User: I have a nanobody design against archaeal ribonuclease P protein component 2.

Target: MSIAPTLRPNKRYIAFKVNIEGPIKTQEAVKTILREATGFFGENTASRFGLWLTEFDEEKKQGILSCNRKYKGEAVAALTLIGSVGGSDASFQVLGVSGTIKALKRKFLKDGSNMSAL

Starting binder: QVQLQESGGGLEQPGGSLRLSCATSGVTGSITAMGWYRQAPGKQRELVATFLNEDTTVYADFVEGRFTISRDNAKNTVYLQMNGLRPEDTAVYYCHAKIYYPSTGRFVHYWGQGTQVTVSS

Predicted complex (target, then binder):
């Protein structure tokens, strides 16, 4: 058995916070991210990004978006360039990117989350 | 009013280098992202590199270590050092800033006019 258990990771995880007045539901966050990615890059290209909203905390308005490693720039751009959610002015602030959810949470999404950067 | 002004583009040979500069003026809000995008003819605008805060940068995968984003806060300027240039790097390079205004609670995106980078094949 010569396969290393840690082949080069093919995923990246992006921590983000949503700045919006009023509540935001997980489904709204998903729709908004996908709309921005497909609108900006086109549906065929965006399908390659492997976007998946791994976690979203509706109270803290924070989440983790996964993507294929090759497309982390496109995923960050899609989040960064969002200007609205459901017609309300909003912004997704990227907090950081990591190769694992554990490292991402430790560096950018602290337990208690009262320490989140703007 | 916020203005972003790019410079440093031009014509270069494969393997060559260029340094792009983006000077900012009129900023009264907080910069929450700032960096470089590019657009080649017939293609979508794509991220090259961006600051997300003082300590965090993101590079597109195609950069492959060839480009470095940096900033000089004293000059309100962001740079893109481009080494190992390839014909596929030919594009208009745009500076982008995302700025938060606490007084209105709004985020506003600003783009420069772009600087042409051409790498001859």
């Amino acid at each position: 058995m010569s396969i290393a258990p840690t082949l080069r990771p093919n995923k990246r995880y992006i921590a983000f916070k949503v700045n919006i007045e009023g509540p935001i539901k997980t489904q709204e966050a998903v729709k908004t991210i996908l709309r921005e990615a497909t609108g900006f890059f086109g549906e065929n290209t965006a399908s390659r990004f492997g976007l998946w909203l791994t976690e979203f905390d509706e109270e803290k308005k924070q989440g983790i978006l996964s993507c294929n490693r090759k497309y982390k720039g496109e995923a960050v751009a899609a989040l960064t360039l969002i200007g609205s959610v459901g017609g309300s002015d909003a912004s997704f602030q990227v907090l950081g990117v990591s190769g694992t959810i554990k490292a991402l949470k430790r560096k950018f999404l602290k337990d208690g989350s009262n320490m989140s950067a703007l | 009013q916020v203005q972003l002004q790019e410079s440093g583009g031009g014509l270069e040979q494969p393997g060559g280098s260029l340094r792009l500069s983006c000077a900012t003026s009129g900023v009264t809000g907080s910069i929450t992202a700032m960096g470089w995008y590019r657009q080649a003819p017939g293609k979508q605008r794509e991220l090259v590199a961006t600051f997300l805060n003082e300590d965090t940068t993101v590079y597109a995968d195609f950069v492959e270590g060839r480009f470095t984003i940096s900033r000089d806060n004293a000059k309100n300027t962001v740079y893109l050092q481009m080494n190992g240039l390839r014909p596929e790097d030919t594009a208009v390079y745009y500076c982008h800033a995302k700025i938060y205004y606490p007084s209105t609670g709004r985020f506003v995106h600003y783009w420069g006019q772009g600087t042409q980078v051409t790498v001859s094949s």

How does it sit?

Expert: Every structure and outcome here comes from computational prediction, with nothing measured in a lab. Numbering is sequential along each chain, not an antibody scheme.

The binder's framework covers target helices: Tyr37 meets target Ala77, Leu47 meets target Gly73 and Val76, and Trp111 meets target Leu81. In CDR2, Leu52 and Val58 rest on target Val94 and Val76. In CDR3, Lys98 hydrogen-bonds to target Thr80, Ser91 and Phe92, while Phe107 lies against target Asn19 and Ser91.

User: In which direction does A33L push predicted binding?

Expert: Upward. In CDR1, Ala33 only grazes target Thr80, whereas leucine packs against it, probably filling spare room. This variant becomes the running best.

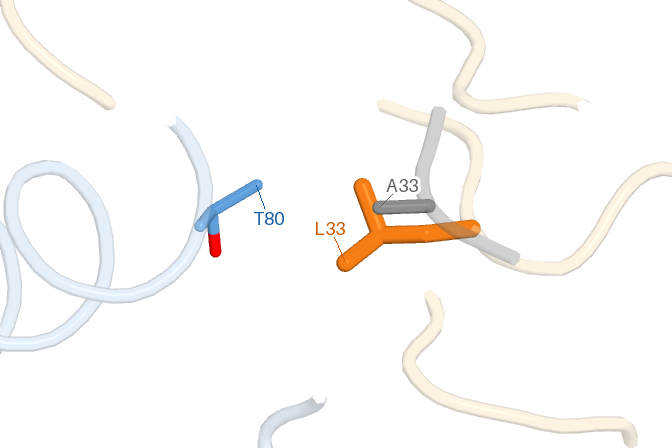
A33L beside target Thr80, with the old side chain gray, the new one orange and target residues blue. Only one of the repeated predictions is pictured each time, with dashes for its possible hydrogen bonds; the description keeps to bonds found in a majority of the models.

User: How does Y59F/F107L fare against the running best?

Expert: Far worse, as modelled. Binder Tyr59 has a backbone hydrogen bond to target Lys72, and binder Phe107 covers target Asn19 and Ser91. The variant has no reliable placement, and this pair alone cannot apportion blame.

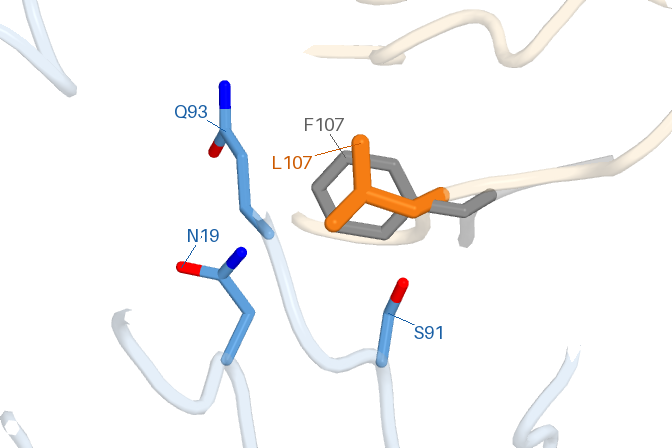
F107L with target Asn19, Ser91 and Gln93.

User: Is L52W predicted to be an improvement?

Expert: No, a step backward. Tryptophan keeps leucine's contact with target Val94, reaches neighbouring Leu95 and hydrogen-bonds to both backbones. These added contacts do not explain the decline.

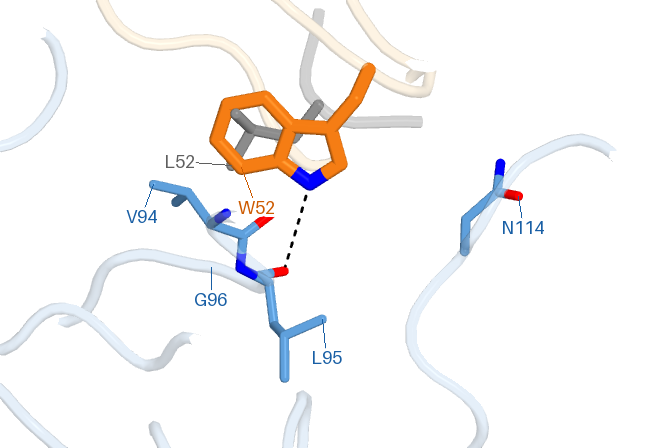
L52W with target Val94, Leu95, Gly96 and Asn114.

User: True or false: V58I/Y59K boosts predicted affinity.

Expert: False; it falls sharply. In the running best, Val58 rests on target Val97, and isoleucine adds target Val76. Lys59, however, loses tyrosine's backbone hydrogen bond to target Lys72. Either substitution could be responsible.

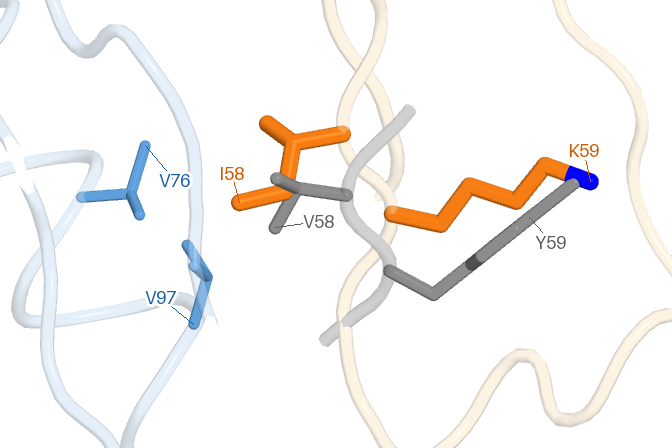
V58I/Y59K with target Val76 and Val97.

User: Does the V58L variant bind more tightly?

Expert: No; computed binding is much weaker. Leucine trades target Val97 for Lys72 and Val76, while binder Asp61 switches its salt bridge from target Arg69 to Lys72. Leucine's shape may fit this patch poorly despite being hydrophobic.

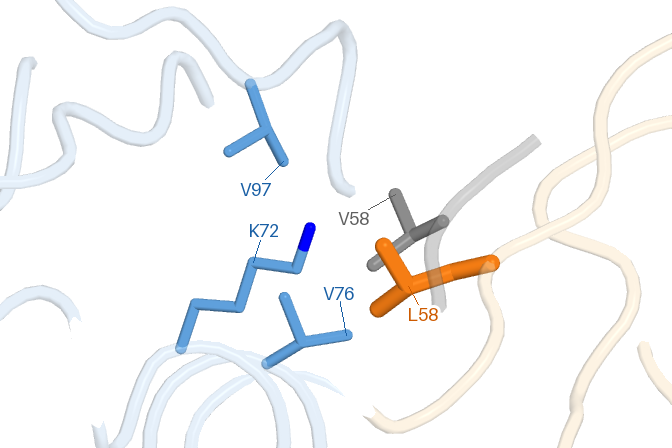
V58L with target Lys72, Val76 and Val97.

User: Is K98F a gain-of-affinity substitution?

Expert: No, it greatly reduces predicted affinity. Lysine's amine donates hydrogen bonds to target Ser91 and the backbones of Thr80 and Phe92. A phenyl ring cannot, which may explain why no dependable pose emerges.

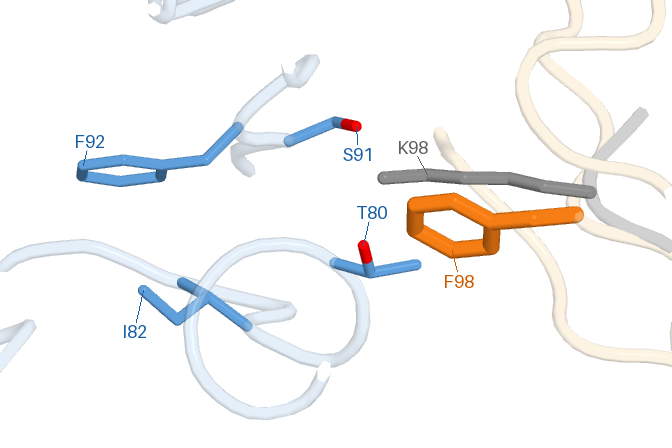
K98F laid onto the earlier pose, with target Thr80, Ile82, Ser91 and Phe92.

User: Which way does F107G move binding?

Expert: Steeply downward in the prediction. Glycine removes the ring lying against target Asn19 and Ser91 and may loosen CDR3. The binder's placement becomes uncertain.

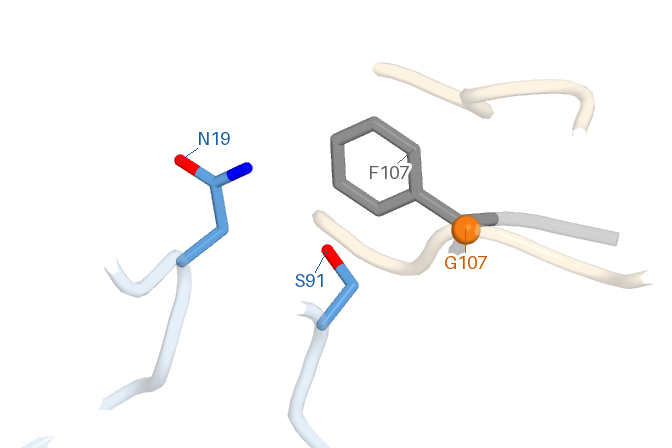
F107G with target Asn19 and Ser91.

User: How does F107S compare with the running best?

Expert: It is predicted to fare far worse, again without a trustworthy pose. Serine is less flexible than glycine, so losing the ring's packing against target Asn19 and Ser91 seems the likelier shared cause.

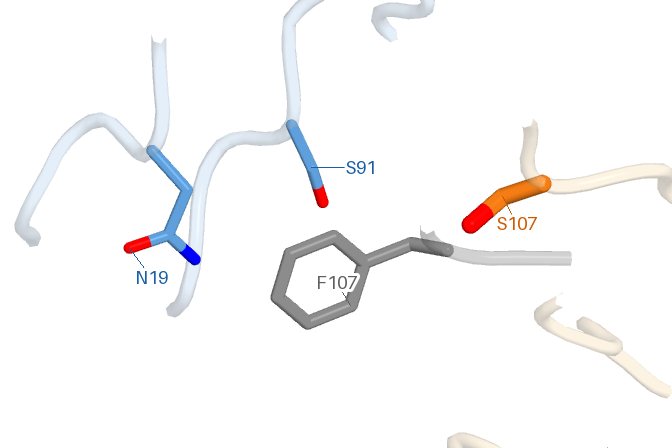
F107S with target Asn19 and Ser91.

User: Is T56M expected to improve on the running best?

Expert: No, it is a large step backward. In CDR2, Thr56 touches target Phe108, and methionine extends to target Leu95 and Gly96 too. But binder Val58 leaves target Val97, and binder Gln44 and Tyr59 lose hydrogen bonds, suggesting that the longer side chain disturbs the seating.

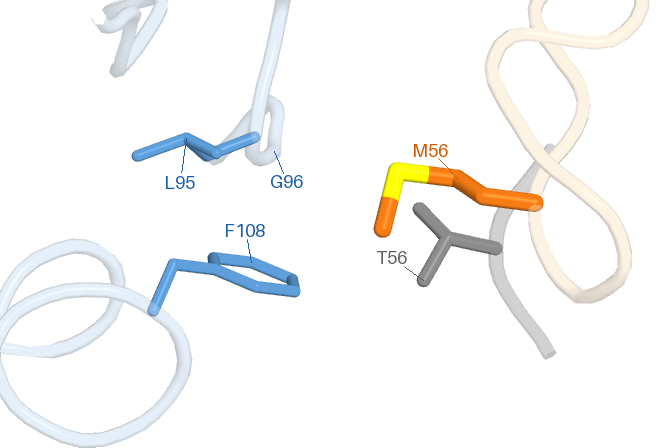
T56M with target Leu95, Gly96 and Phe108.

User: True or false: L33A/N53T would raise affinity.

Expert: False; predicted affinity stays about level. Alanine gives up the packing on target Thr80, and Thr53 in CDR2 loses asparagine's faint touch on target Leu95. Since Leu33 helps alone, N53T might offset its removal, though the contacts do not show how. The running best still carries only A33L.

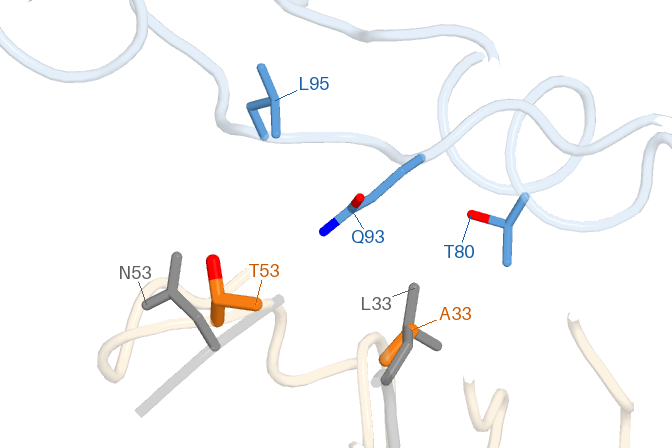
L33A/N53T with target Thr80, Gln93 and Leu95.

User: Does V58F give tighter binding?

Expert: Yes, modelled binding is tighter. Where valine meets target Val97, phenylalanine spans Lys72, Gly73, Val76 and Val97. Its broad ring apparently bridges helix and strand in a way leucine does not. Binder Asp61 also gains a salt bridge with target Lys72. V58F joins A33L in the running best.

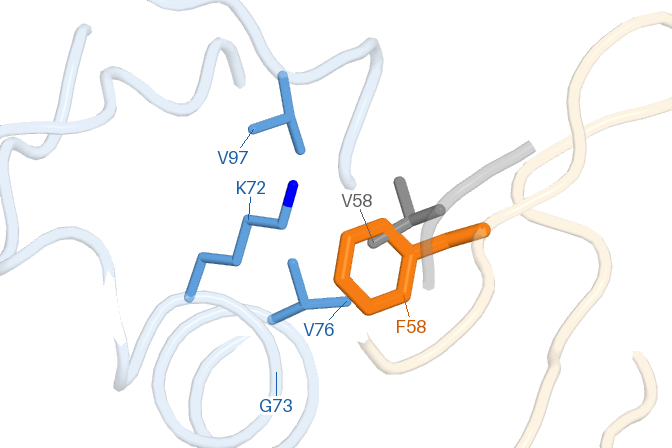
V58F with target Lys72, Gly73, Val76 and Val97.

User: Is E54P/T56N a gain-of-affinity pair?

Expert: No, computed affinity drops heavily. Neither CDR2 position holds a steady target contact in the running best or the variant, yet the pose shifts and binder Phe58 loses target Gly73. An altered loop shape is plausible, but the two effects cannot be separated.

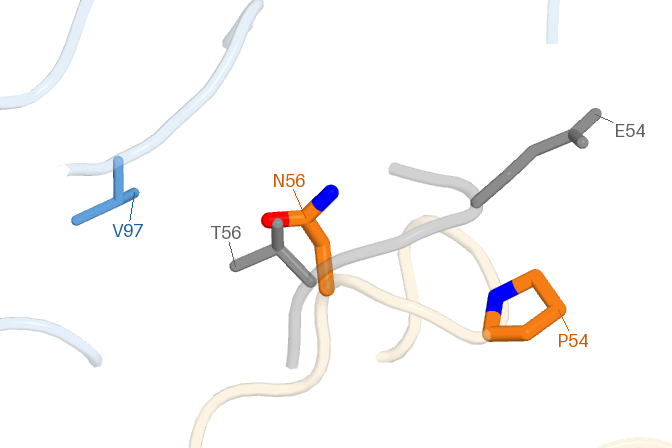
E54P/T56N near target Val97, with the old binder laid onto the new pose.

User: In which direction does F58T push binding?

Expert: Far downward, by prediction. Small, polar threonine presumably cannot replace the ring across target Lys72, Gly73, Val76 and Val97, and no convincing pose remains.

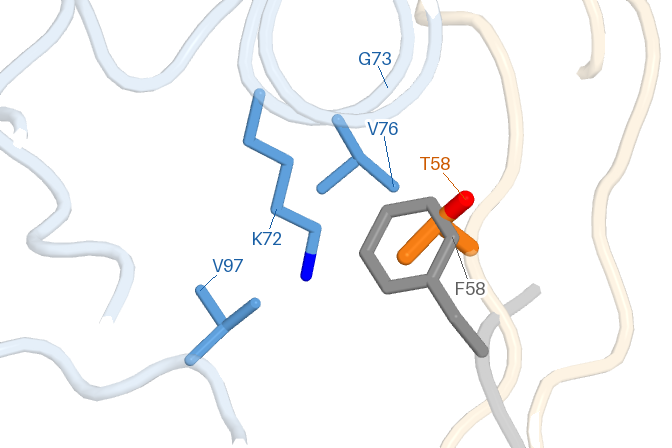
F58T with target Lys72, Gly73, Val76 and Val97.

User: How does T32V/Y100H fare?

Expert: Better, as computed. Neither position 32 in CDR1 nor position 100 in CDR3 consistently touches the target before or after, so contacts do not explain the gain. Both substitutions enter the running best, with neither individually credited.

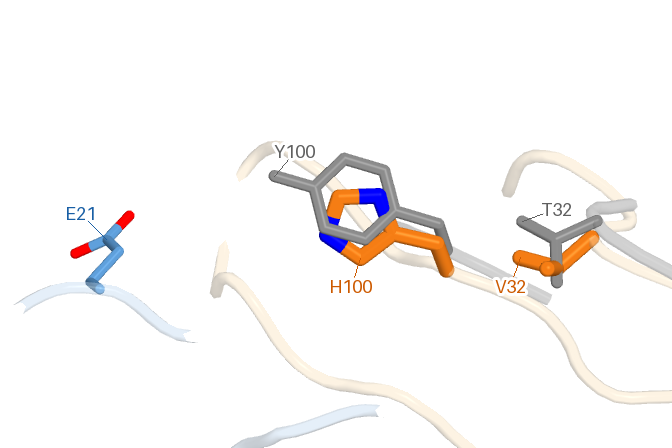
T32V/Y100H with target Glu21.

User: Is F58V a predicted improvement on that?

Expert: No, a major setback. Valine merely brushes target Val76 and Val97 and loses the ring's reach to Lys72 and Gly73. This supports the idea that the patch suits a broad aromatic side chain.

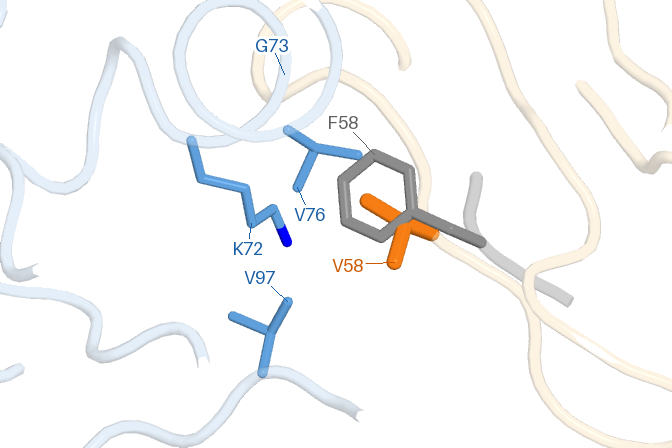
F58V with target Lys72, Gly73, Val76 and Val97.

User: True or false: K98M/H109Y would boost affinity.

Expert: False; expected affinity goes down. Methionine loses lysine's hydrogen bonds to target Thr80, Ser91 and Phe92. Also in CDR3, His109 bonds to the backbones of target Leu81 and Ile82, while tyrosine bonds to those of Thr80 and Leu81. The missing amine is a plausible cause, but is not isolated here.

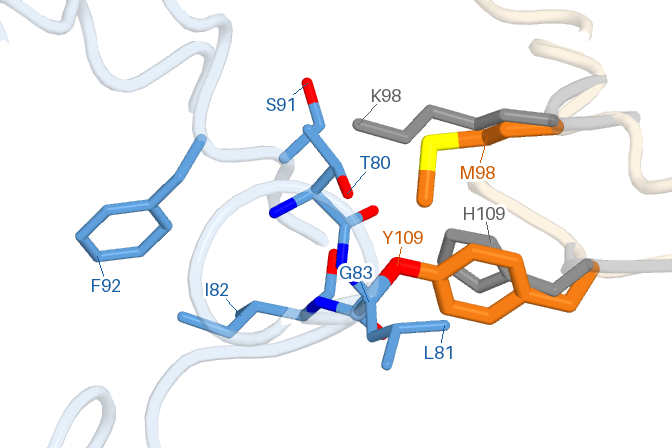
K98M/H109Y with target Thr80, Leu81, Ile82, Gly83, Ser91 and Phe92.

User: Does the N53D variant bind more tightly?

Expert: No, predicted binding is essentially unchanged. Both side chains just skim target Gln93, so the added charge probably matters little, although binder Lys98 loses its bond to target Phe92. The running best keeps Asn53.

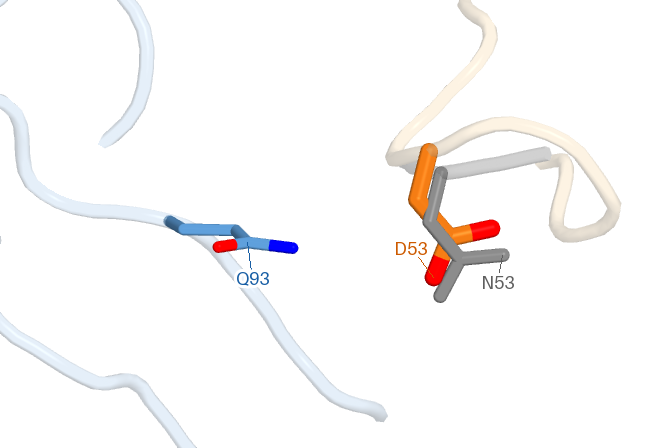
N53D with target Gln93.

User: Which design is best overall?

Expert: The T32V/A33L/V58F/Y100H variant, which has a confidently modelled interface and is predicted to bind far better than the start.

Final binder: QVQLQESGGGLEQPGGSLRLSCATSGVTGSIVLMGWYRQAPGKQRELVATFLNEDTTFYADFVEGRFTISRDNAKNTVYLQMNGLRPEDTAVYYCHAKIHYPSTGRFVHYWGQGTQVTVSS

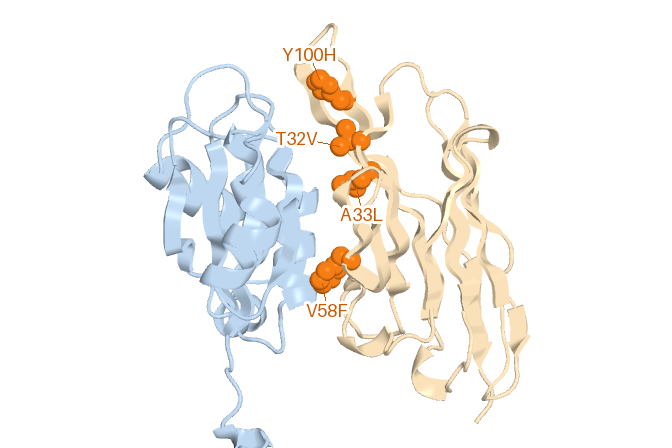
The final complex, with the target pale blue, the binder pale orange and side chains differing from the start as orange spheres.

User: What does this target want from a binder?

Expert: The predictions favor phenylalanine at binder position 58, spanning the target's Lys72 to Val76 stretch and Val97, and leucine at 33 against target Thr80. In CDR3, they favor Lys98 donating hydrogen bonds to the target's backbone and Ser91, and the Phe107 ring over target Asn19 and Ser91. Binder Tyr37, His96, His109 and Trp111 surround target Leu81, though none is tested alone. Binder Val32 and His100 are favored as a pair, and position 53 tolerates aspartate.

They disfavor smaller side chains in place of Phe58 or Phe107, nonpolar replacements for Lys98, tryptophan at 52 and methionine at 56. Those last two touch more of the target yet fare worse, so added contact alone is a poor guide to predicted binding.